# Side-chain replacements in a minibinder for a DUF779 protein

The target is a DUF779 domain-containing protein from Rhodocyclales.

Target sequence: MSVVERIVATDSALAFIERLMLKHGPLVLCQAGACREDGAANCLPQGEFIAGTADLILGEIGGCRFYITESQYEYWQYHQLIVDVMTQIGEGGSLSLGDLDGGRLQTRSRVYSTEEWAALSLKPSH

Starting binder sequence: SLKEAFEKLMKEVEEAAKDGKFNEEEFARFMRMLKEIREEHDGEEARELYREMPKKLFEVYQEAQQ

The two are predicted to dock like this:
């Protein structure tokens, strides 16, 4: 484990993102909601997302930047975030892209081991 | 009160570390308790503790892992 990523994605999430990009063009991802609403990711057309001063680039998945706020980072920085897809969504859909494409992006987390934490190189930047 | 809430949290954290029960599931539980404390309290003191406490919790967790 020579390189430790802060954000990763499952194969199904990568495939879903690829399908969304083919349909909608370049995309941006971000952790959903305020820091109190964990477990979901938003997917937006690149032109509809405007990064503010509190937005950090946590990494890249599927060719898309993944943003997290500084407040969210203060909470999540000791965890790897894992983007997955939920393929069945109830009638209460999301405003994120993907509800009409048969899925919704979710984030899961796991706490870093001591070795993984030591190997992390840099705090995310704006 | 905010102080009482954090003292209770830290007591549980120390007990988990002492008893050898401080696994990933317990870390997640303590992180949720911290988030709940932040949501139930307002003010700069609450915001600063919310900023500082995840680091402290993680440090205790690391020590407990050997």
């Amino acid at each position: 484990m020579s390189v430790v990523e802060r954000i990763v994605a499952t194969d199904s999430a990568l495939a879903f993102i690829e399908r969304l990009m083919l349909k909608h063009g370049p995309l941006v991802l971000c952790q959903a909601g305020a820091c109190r609403e964990d477990g979901a990711a938003n997917c937006l057309p690149q032109g509809e997302f405007i990064a503010g001063t509190a937005d950090l680039i946590l990494g890249e998945i599927g060719g898309c930047r993944f943003y997290i706020t500084e407040s969210q980072y203060e909470y999540w920085q000791y965890h790897q975030l894992i983007v997955d897809v939920m393929t069945q969504i109830g009638e209460g859909g999301s405003l994120s892209l993907g509800d009409l494409d048969g899925g919704r992006l979710q984030t899961r987390s796991r706490v870093y081991s001591t070795e993984e934490w030591a190997a992390l190189s840099l705090k995310p930047s704006h | 009160s905010l102080k009482e809430a954090f003292e209770k949290l830290m007591k549980e954290v120390e007990e988990a570390a002492k008893d050898g029960k401080f696994n990933e599931e317990e870390f997640a539980r303590f992180m949720r308790m911290l988030k709940e404390i932040r949501e139930e309290h307002d003010g700069e003191e609450a915001r600063e503790l919310y900023r500082e406490m995840p680091k402290k919790l993680f440090e205790v967790y690391q020590e407990a892992q050997q």

All structures and binding outcomes here are computed, not measured.

## 1. P54E

The P54E candidate's predicted affinity for the target drops sharply. In the starting design, our first parent, Pro54 of binder helix 3 rests against target Tyr78. With glutamate there, the binder cannot be placed reliably. A charged side chain may be a poor partner for this aromatic surface.

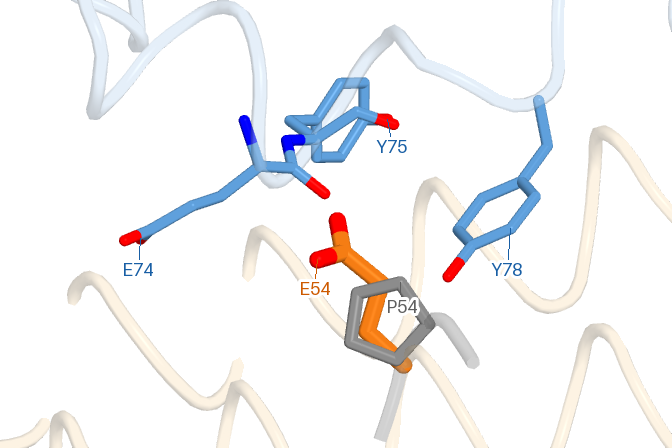
P54E overlaid on the parent's pose near target Glu74, Tyr75 and Tyr78, with the old side chain gray, the new one orange and target residues blue. Dashes in these pictures mark polar contacts in a single prediction; the description keeps to bonds found in a majority of the models.

## 2. E36D

One would expect the E36D candidate to bind more tightly than the parent. The replacement shortens an acidic side chain in binder helix 2. Neither version touches the target consistently here, so the contacts do not explain the gain. This candidate becomes the parent.

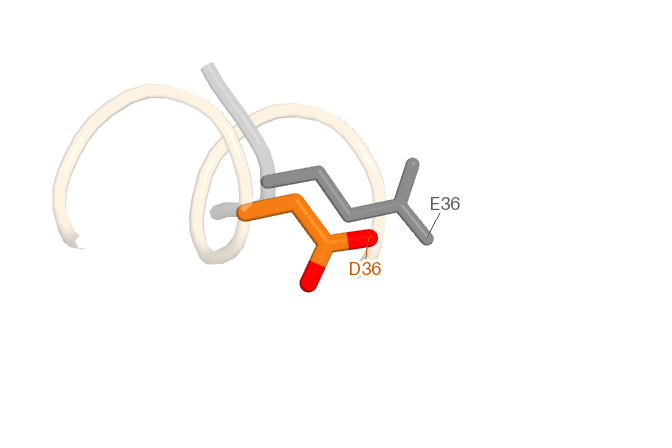
E36D, with no target residue near enough to draw.

## 3. E24D, K35Y and Y50Q

With E24D, K35Y and Y50Q included, the binder is predicted to fall far short of the parent. Binder Asp24 still meets target Val111, and binder Tyr35 adds target Ala34 to its Tyr75 contact. Binder Gln50 leaves target Tyr75 for Glu74 and a hydrogen bond with Ser71. Losing the ring at position 50 may matter, but three simultaneous replacements leave the cause open.

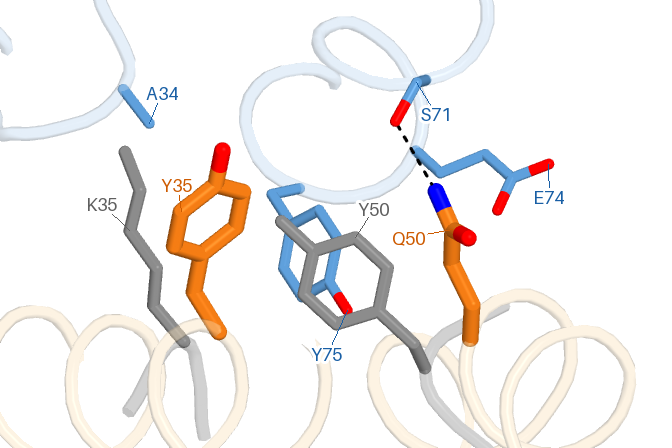
K35Y and Y50Q with target Ala34, Ser71, Glu74 and Tyr75.

## 4. F27I, K35W and F58V

The modelled consequence of F27I, K35W and F58V is weakened binding. Binder Ile27 keeps target Val111 but loses His79, while binder Val58 no longer reaches target Val111 or Trp117. The pose shifts, and binder Trp35 contacts target Cys35 and Tyr75. The smaller side chains at 27 and 58 may cover the surface less well than the two phenylalanines.

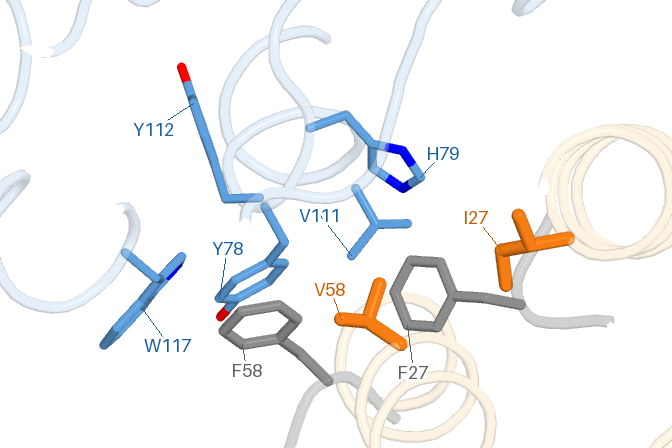
F58V and F27I with target Tyr78, His79, Val111, Tyr112 and Trp117.

## 5. E24K, F58M and Q62E

E24K, F58M and Q62E are predicted to make the binder looser than the parent. It adopts a different pose: binder Lys24 and Met58 both leave target Val111 for Pro26, and binder Glu62 hydrogen-bonds to target Gln46 and forms a salt bridge with Arg65. These contacts belong to another arrangement, so they do not add to the original interface.

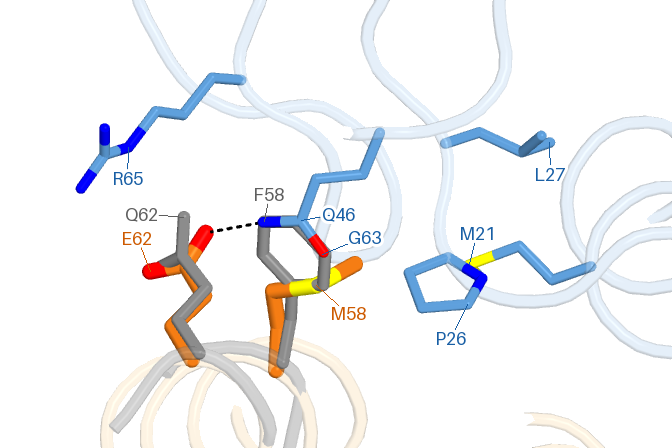
F58M and Q62E, with the old binder overlaid on the new pose, near target Pro26, Gln46 and Arg65.

## 6. Q62L

The Q62L candidate's computed affinity sinks below the parent's. Gln62, in binder helix 3, only grazes target Thr114 and Trp117, whereas leucine settles against Thr114. Binder Lys35 also gains a salt bridge with target Asp38. The contacts do not account for the decline, a reminder that added contacts need not help.

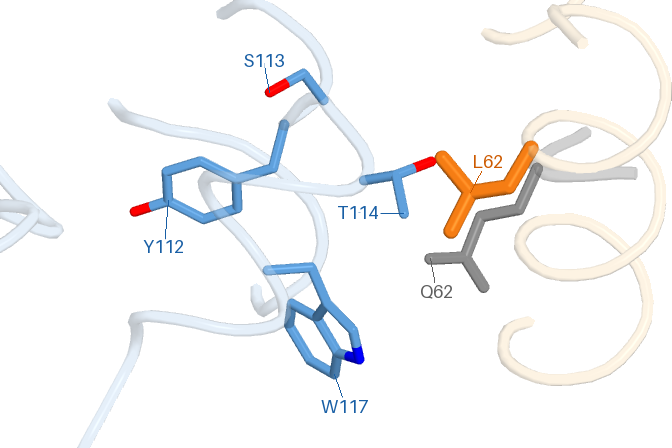
Q62L with target Tyr112, Ser113, Thr114 and Trp117.

## 7. F27L, F58E and Y61W

With F27L, F58E and Y61W, predicted affinity decreases greatly. All three original binder rings touch target Val111, and the candidate has no dependable bound arrangement. A charge at position 58, facing target Tyr78, Val111 and Trp117, is a plausible liability, though its effect is not isolated.

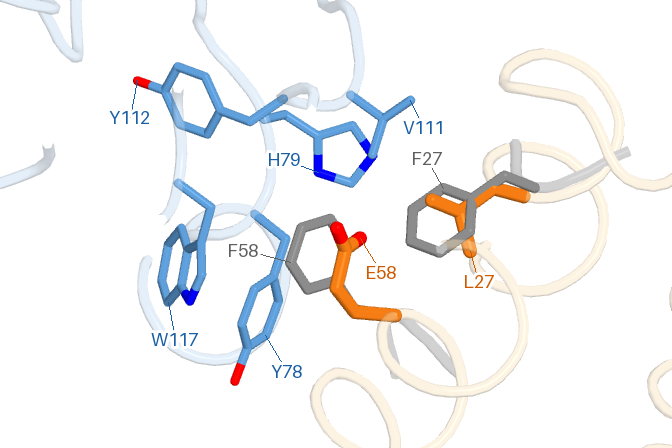
F58E and F27L overlaid on the parent's pose near target Tyr78, His79, Val111 and Trp117.

## 8. K35Q, Y50F and P54T

One would expect the candidate with K35Q, Y50F and P54T to bind far more tightly than the parent. Binder Gln35 keeps the contact with target Tyr75. Binder Phe50, lacking tyrosine's hydroxyl, lies against both target Glu74 and Tyr75, while binder Thr54 only brushes target Glu74 and Tyr78.

Salt bridges appear elsewhere: binder Arg38 and Arg47 pair with target Glu74, and binder Glu39 with target Arg36. Binder Met31 loses its backbone hydrogen bond to target Tyr75 and its His79 contact. Better charge pairing may underlie the gain, but no single replacement can be credited. All three carry forward in the new parent.

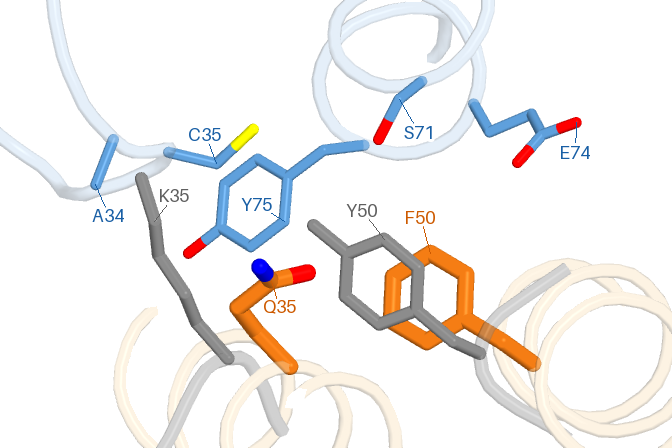
K35Q and Y50F with target Cys35, Ser71, Glu74 and Tyr75.

## 9. A28H, R38Y and Y61F

Carrying A28H, R38Y and Y61F, the binder is predicted to underperform the parent. Binder His28 skims target Tyr75, His79, Ser109 and Val111, and binder Phe61 keeps its hold on target Val111. Binder Tyr38 loses the arginine's salt bridge with target Glu74 and hydrogen bond to the Ser71 backbone. Removing a positive charge near Glu74 could contribute.

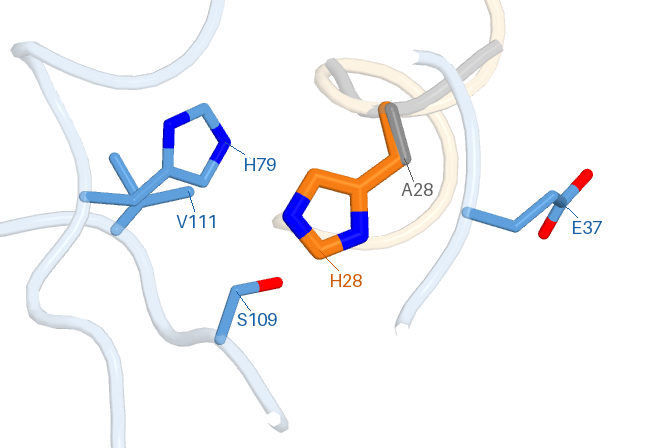
A28H with target Glu37, His79, Ser109 and Val111.

## 10. R38K, R51K and T54P

The computed consequence of R38K, R51K and T54P is much weaker binding. Both binder lysines keep the positive charge, yet neither keeps the arginine's salt bridge with target Glu74. Binder Pro54 returns to target Tyr78, while binder Phe50 loses target Glu74 and Tyr75. The cluster around Glu74 seems to loosen as a whole.

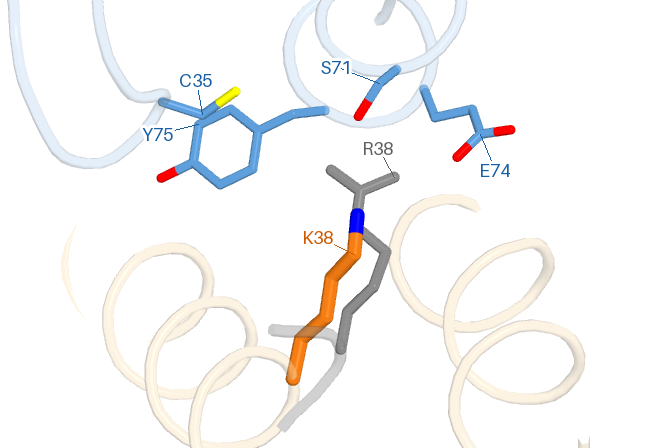
R38K with target Cys35, Ser71, Glu74 and Tyr75.

## 11. M31D

M31D is predicted to make the binder far looser than the parent. Met31, in binder helix 2, lies against target Tyr75. Aspartate keeps that contact and hydrogen-bonds to target Tyr75 and His79, but binder Glu24 and Lys55 lose their hydrogen bonds to target Val111 and Tyr78, respectively. The new bonds probably do not repay the cost of stripping water from a carboxylate.

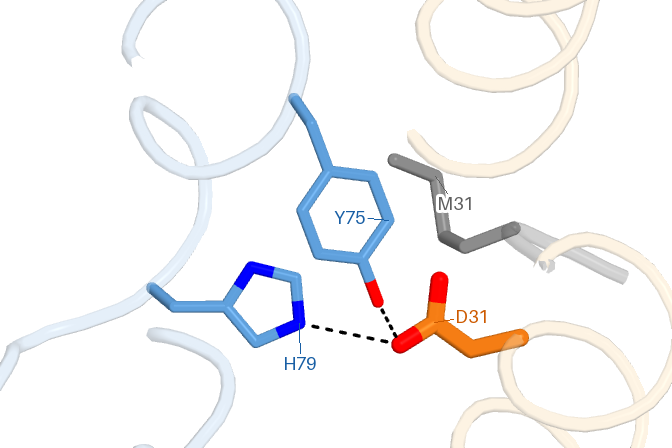
M31D with target Tyr75 and His79.

## 12. R32K, Q35V and R38E

With R32K, Q35V and R38E, modelled affinity slips below the parent's. Binder Lys32 gives up the contact with target Glu37, though binder Val35 still meets target Tyr75. Binder Glu38 has no lasting partner and may be repelled by target Glu74. Binder Asp36 and Glu39 also lose their salt bridges with target Arg36.

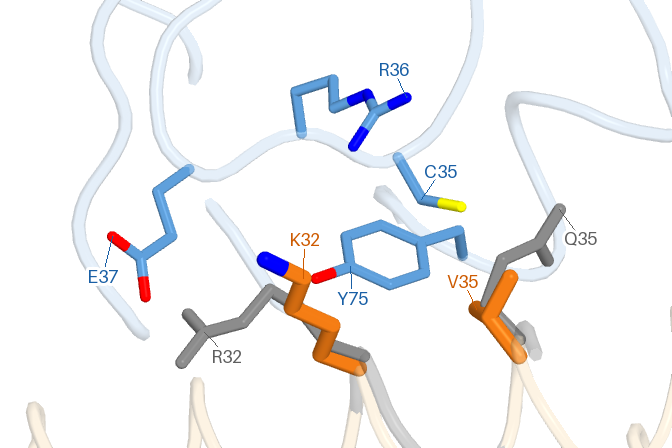
Q35V and R32K with target Cys35, Arg36, Glu37 and Tyr75.

## 13. R38K

The R38K candidate's predicted affinity is about the same as the parent's, and the parent stays. Binder Lys38 only grazes target Ser71, and the salt bridges from binder positions 38 and 47 to target Glu74 both disappear. Those bridges thus seem dispensable, at least while position 38 stays positive. Candidate 10's large loss presumably involves R51K, T54P or an interplay among its replacements.

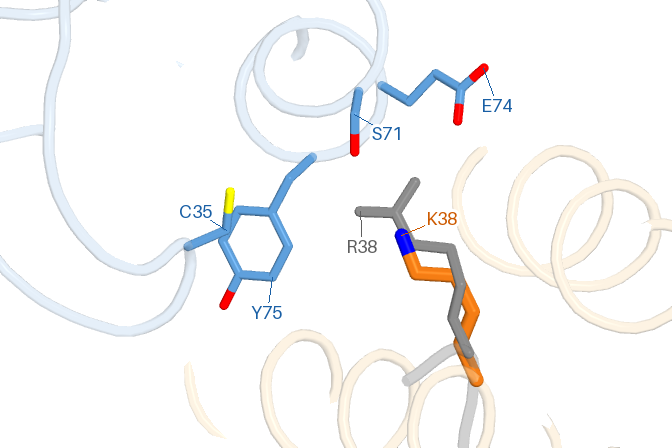
R38K with target Cys35, Ser71, Glu74 and Tyr75.

## 14. A28N

One would expect the A28N candidate to bind about as tightly as the parent. Ala28, in binder helix 2, scarcely reaches target Tyr75. Asparagine hydrogen-bonds to target His79, and binder Phe27 and Thr54 gain contact with target Tyr78. The new bond may simply replace one with water. The replacement is not kept.

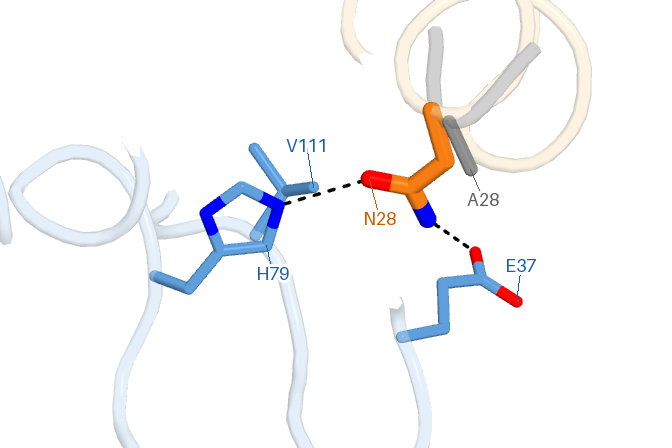
A28N with target Glu37, His79 and Val111.

## 15. E24I, R32L and Q35R

With E24I, R32L and Q35R included, the binder is expected to trail the parent badly. Binder Ile24 still touches target Val111, but its side chain cannot hydrogen-bond to that backbone as glutamate does. Binder Leu32 trades target Glu37 for Tyr75, and binder Arg35 gains a hydrogen bond to the backbone of target Cys35. Binder Glu39 loses its salt bridge with target Arg36. Any of these changes could contribute.

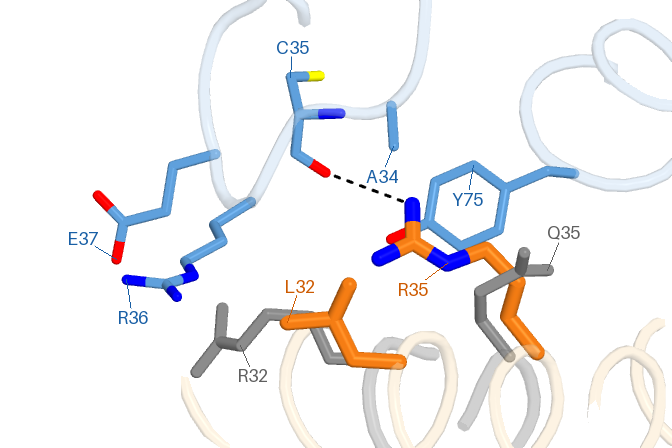
Q35R and R32L with target Cys35, Arg36, Glu37 and Tyr75.

## 16. Q35L, F50V and F58W

The predicted consequence of Q35L, F50V and F58W is greatly weakened binding. Binder Leu35 leaves target Tyr75 for Cys35, Arg36 and Trp76, and binder Val50 keeps target Tyr75 but loses Glu74. Binder Trp58 retains the phenylalanine's partners, yet polar links to target Glu74, Tyr78 and Val111 vanish elsewhere. The altered side-chain sizes may seat the helices less well.

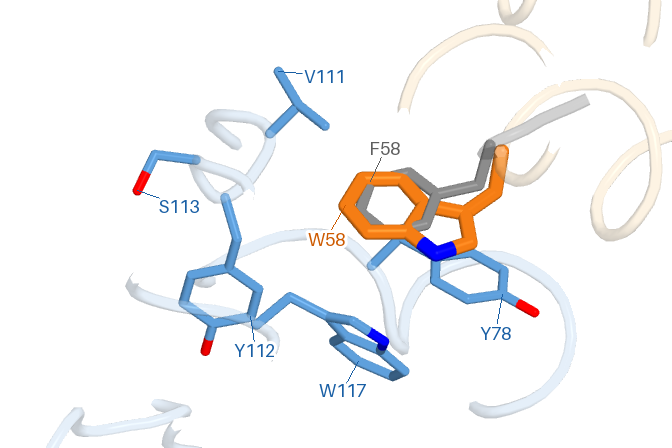
F58W with target Tyr78, Val111, Tyr112 and Trp117.

## 17. E24I

E24I is predicted to make the binder much looser than the parent. Position 24, in binder helix 2, loses its contact and hydrogen bond with target Val111, and the isoleucine lands against target Tyr75, Trp76 and His79 instead. Glutamate may help hold the binder in register. This replacement alone could account for candidate 15's loss.

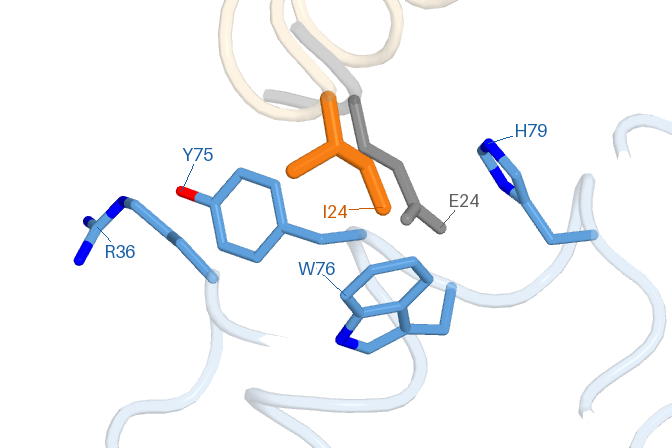
E24I, with the old binder overlaid on the new pose, near target Arg36, Tyr75, Trp76 and His79.

## 18. F27E, F50L and R51Y

With F27E, F50L and R51Y, computed affinity sinks far below the parent's. No trustworthy placement emerges. The replacements remove the binder ring against target His79 and Val111, the ring against target Tyr75, and a salt bridge with target Glu74, so their effects cannot be separated.

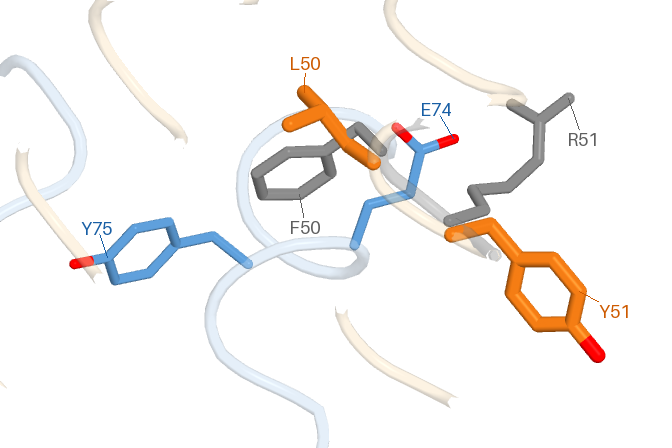
R51Y and F50L overlaid on the parent's pose near target Glu74 and Tyr75.

## 19. F58L

The F58L candidate's predicted affinity falls steeply. Phe58, in binder helix 3, spans target Tyr78, Val111 and Trp117, and with leucine the binder's position becomes uncertain. Being hydrophobic is apparently not enough. Every candidate that changes this residue fares worse, including the one with tryptophan, which suggests that phenylalanine's particular shape suits the site.

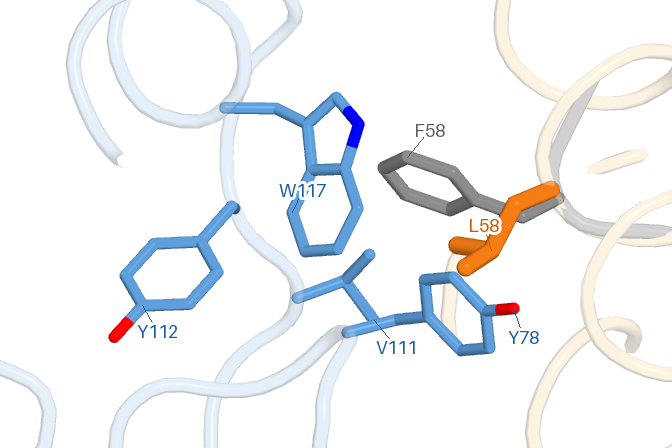
F58L overlaid on the parent's pose near target Tyr78, Val111, Tyr112 and Trp117.

## The final design

Candidate 8 is the best overall, carrying K35Q, E36D, Y50F and P54T. It is predicted to bind far better than the starting design, with a confidently modelled interface.

Final binder sequence: SLKEAFEKLMKEVEEAAKDGKFNEEEFARFMRMLQDIREEHDGEEARELFREMTKKLFEVYQEAQQ

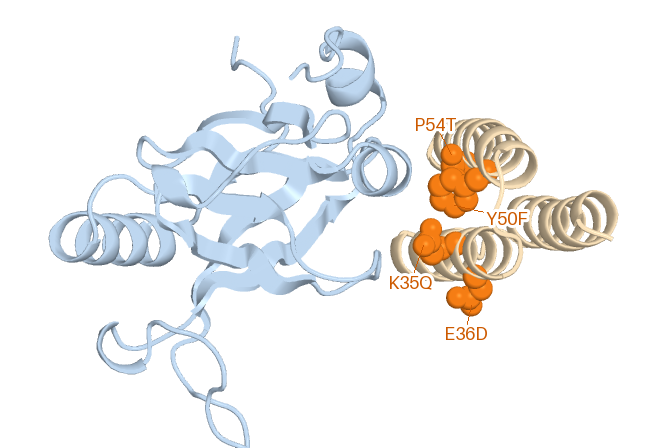
The final complex, with the target pale blue, the binder pale orange and the side chains that differ from the start as orange spheres.

## What this target wants from a binder

The predictions favor aromatic cover around target Val111. Binder Phe58 has the clearest support, joined by Phe27 and Tyr61, which are changed only in combinations. Binder Glu24 adds a hydrogen bond to the Val111 backbone, and no alternative tried there does as well.

Against target Tyr75, they favor uncharged binder side chains: nonpolar Met31 and Phe50, and polar Gln35. Gln35 and Phe50 arrive together with the small Thr54, so their individual worth is unknown.

Around target Glu74, they favor positive charge from binder Arg38, Arg47 and Arg51, with lysine tolerated at 38. Binder Asp36 and Glu39 supply matching negative charge to target Arg36.

The predictions argue against acidic side chains at binder positions 31 and 54, isoleucine at 24, and leucine at 58 or 62. An extra hydrogen bond or contact is not, by itself, a reason to expect tighter binding.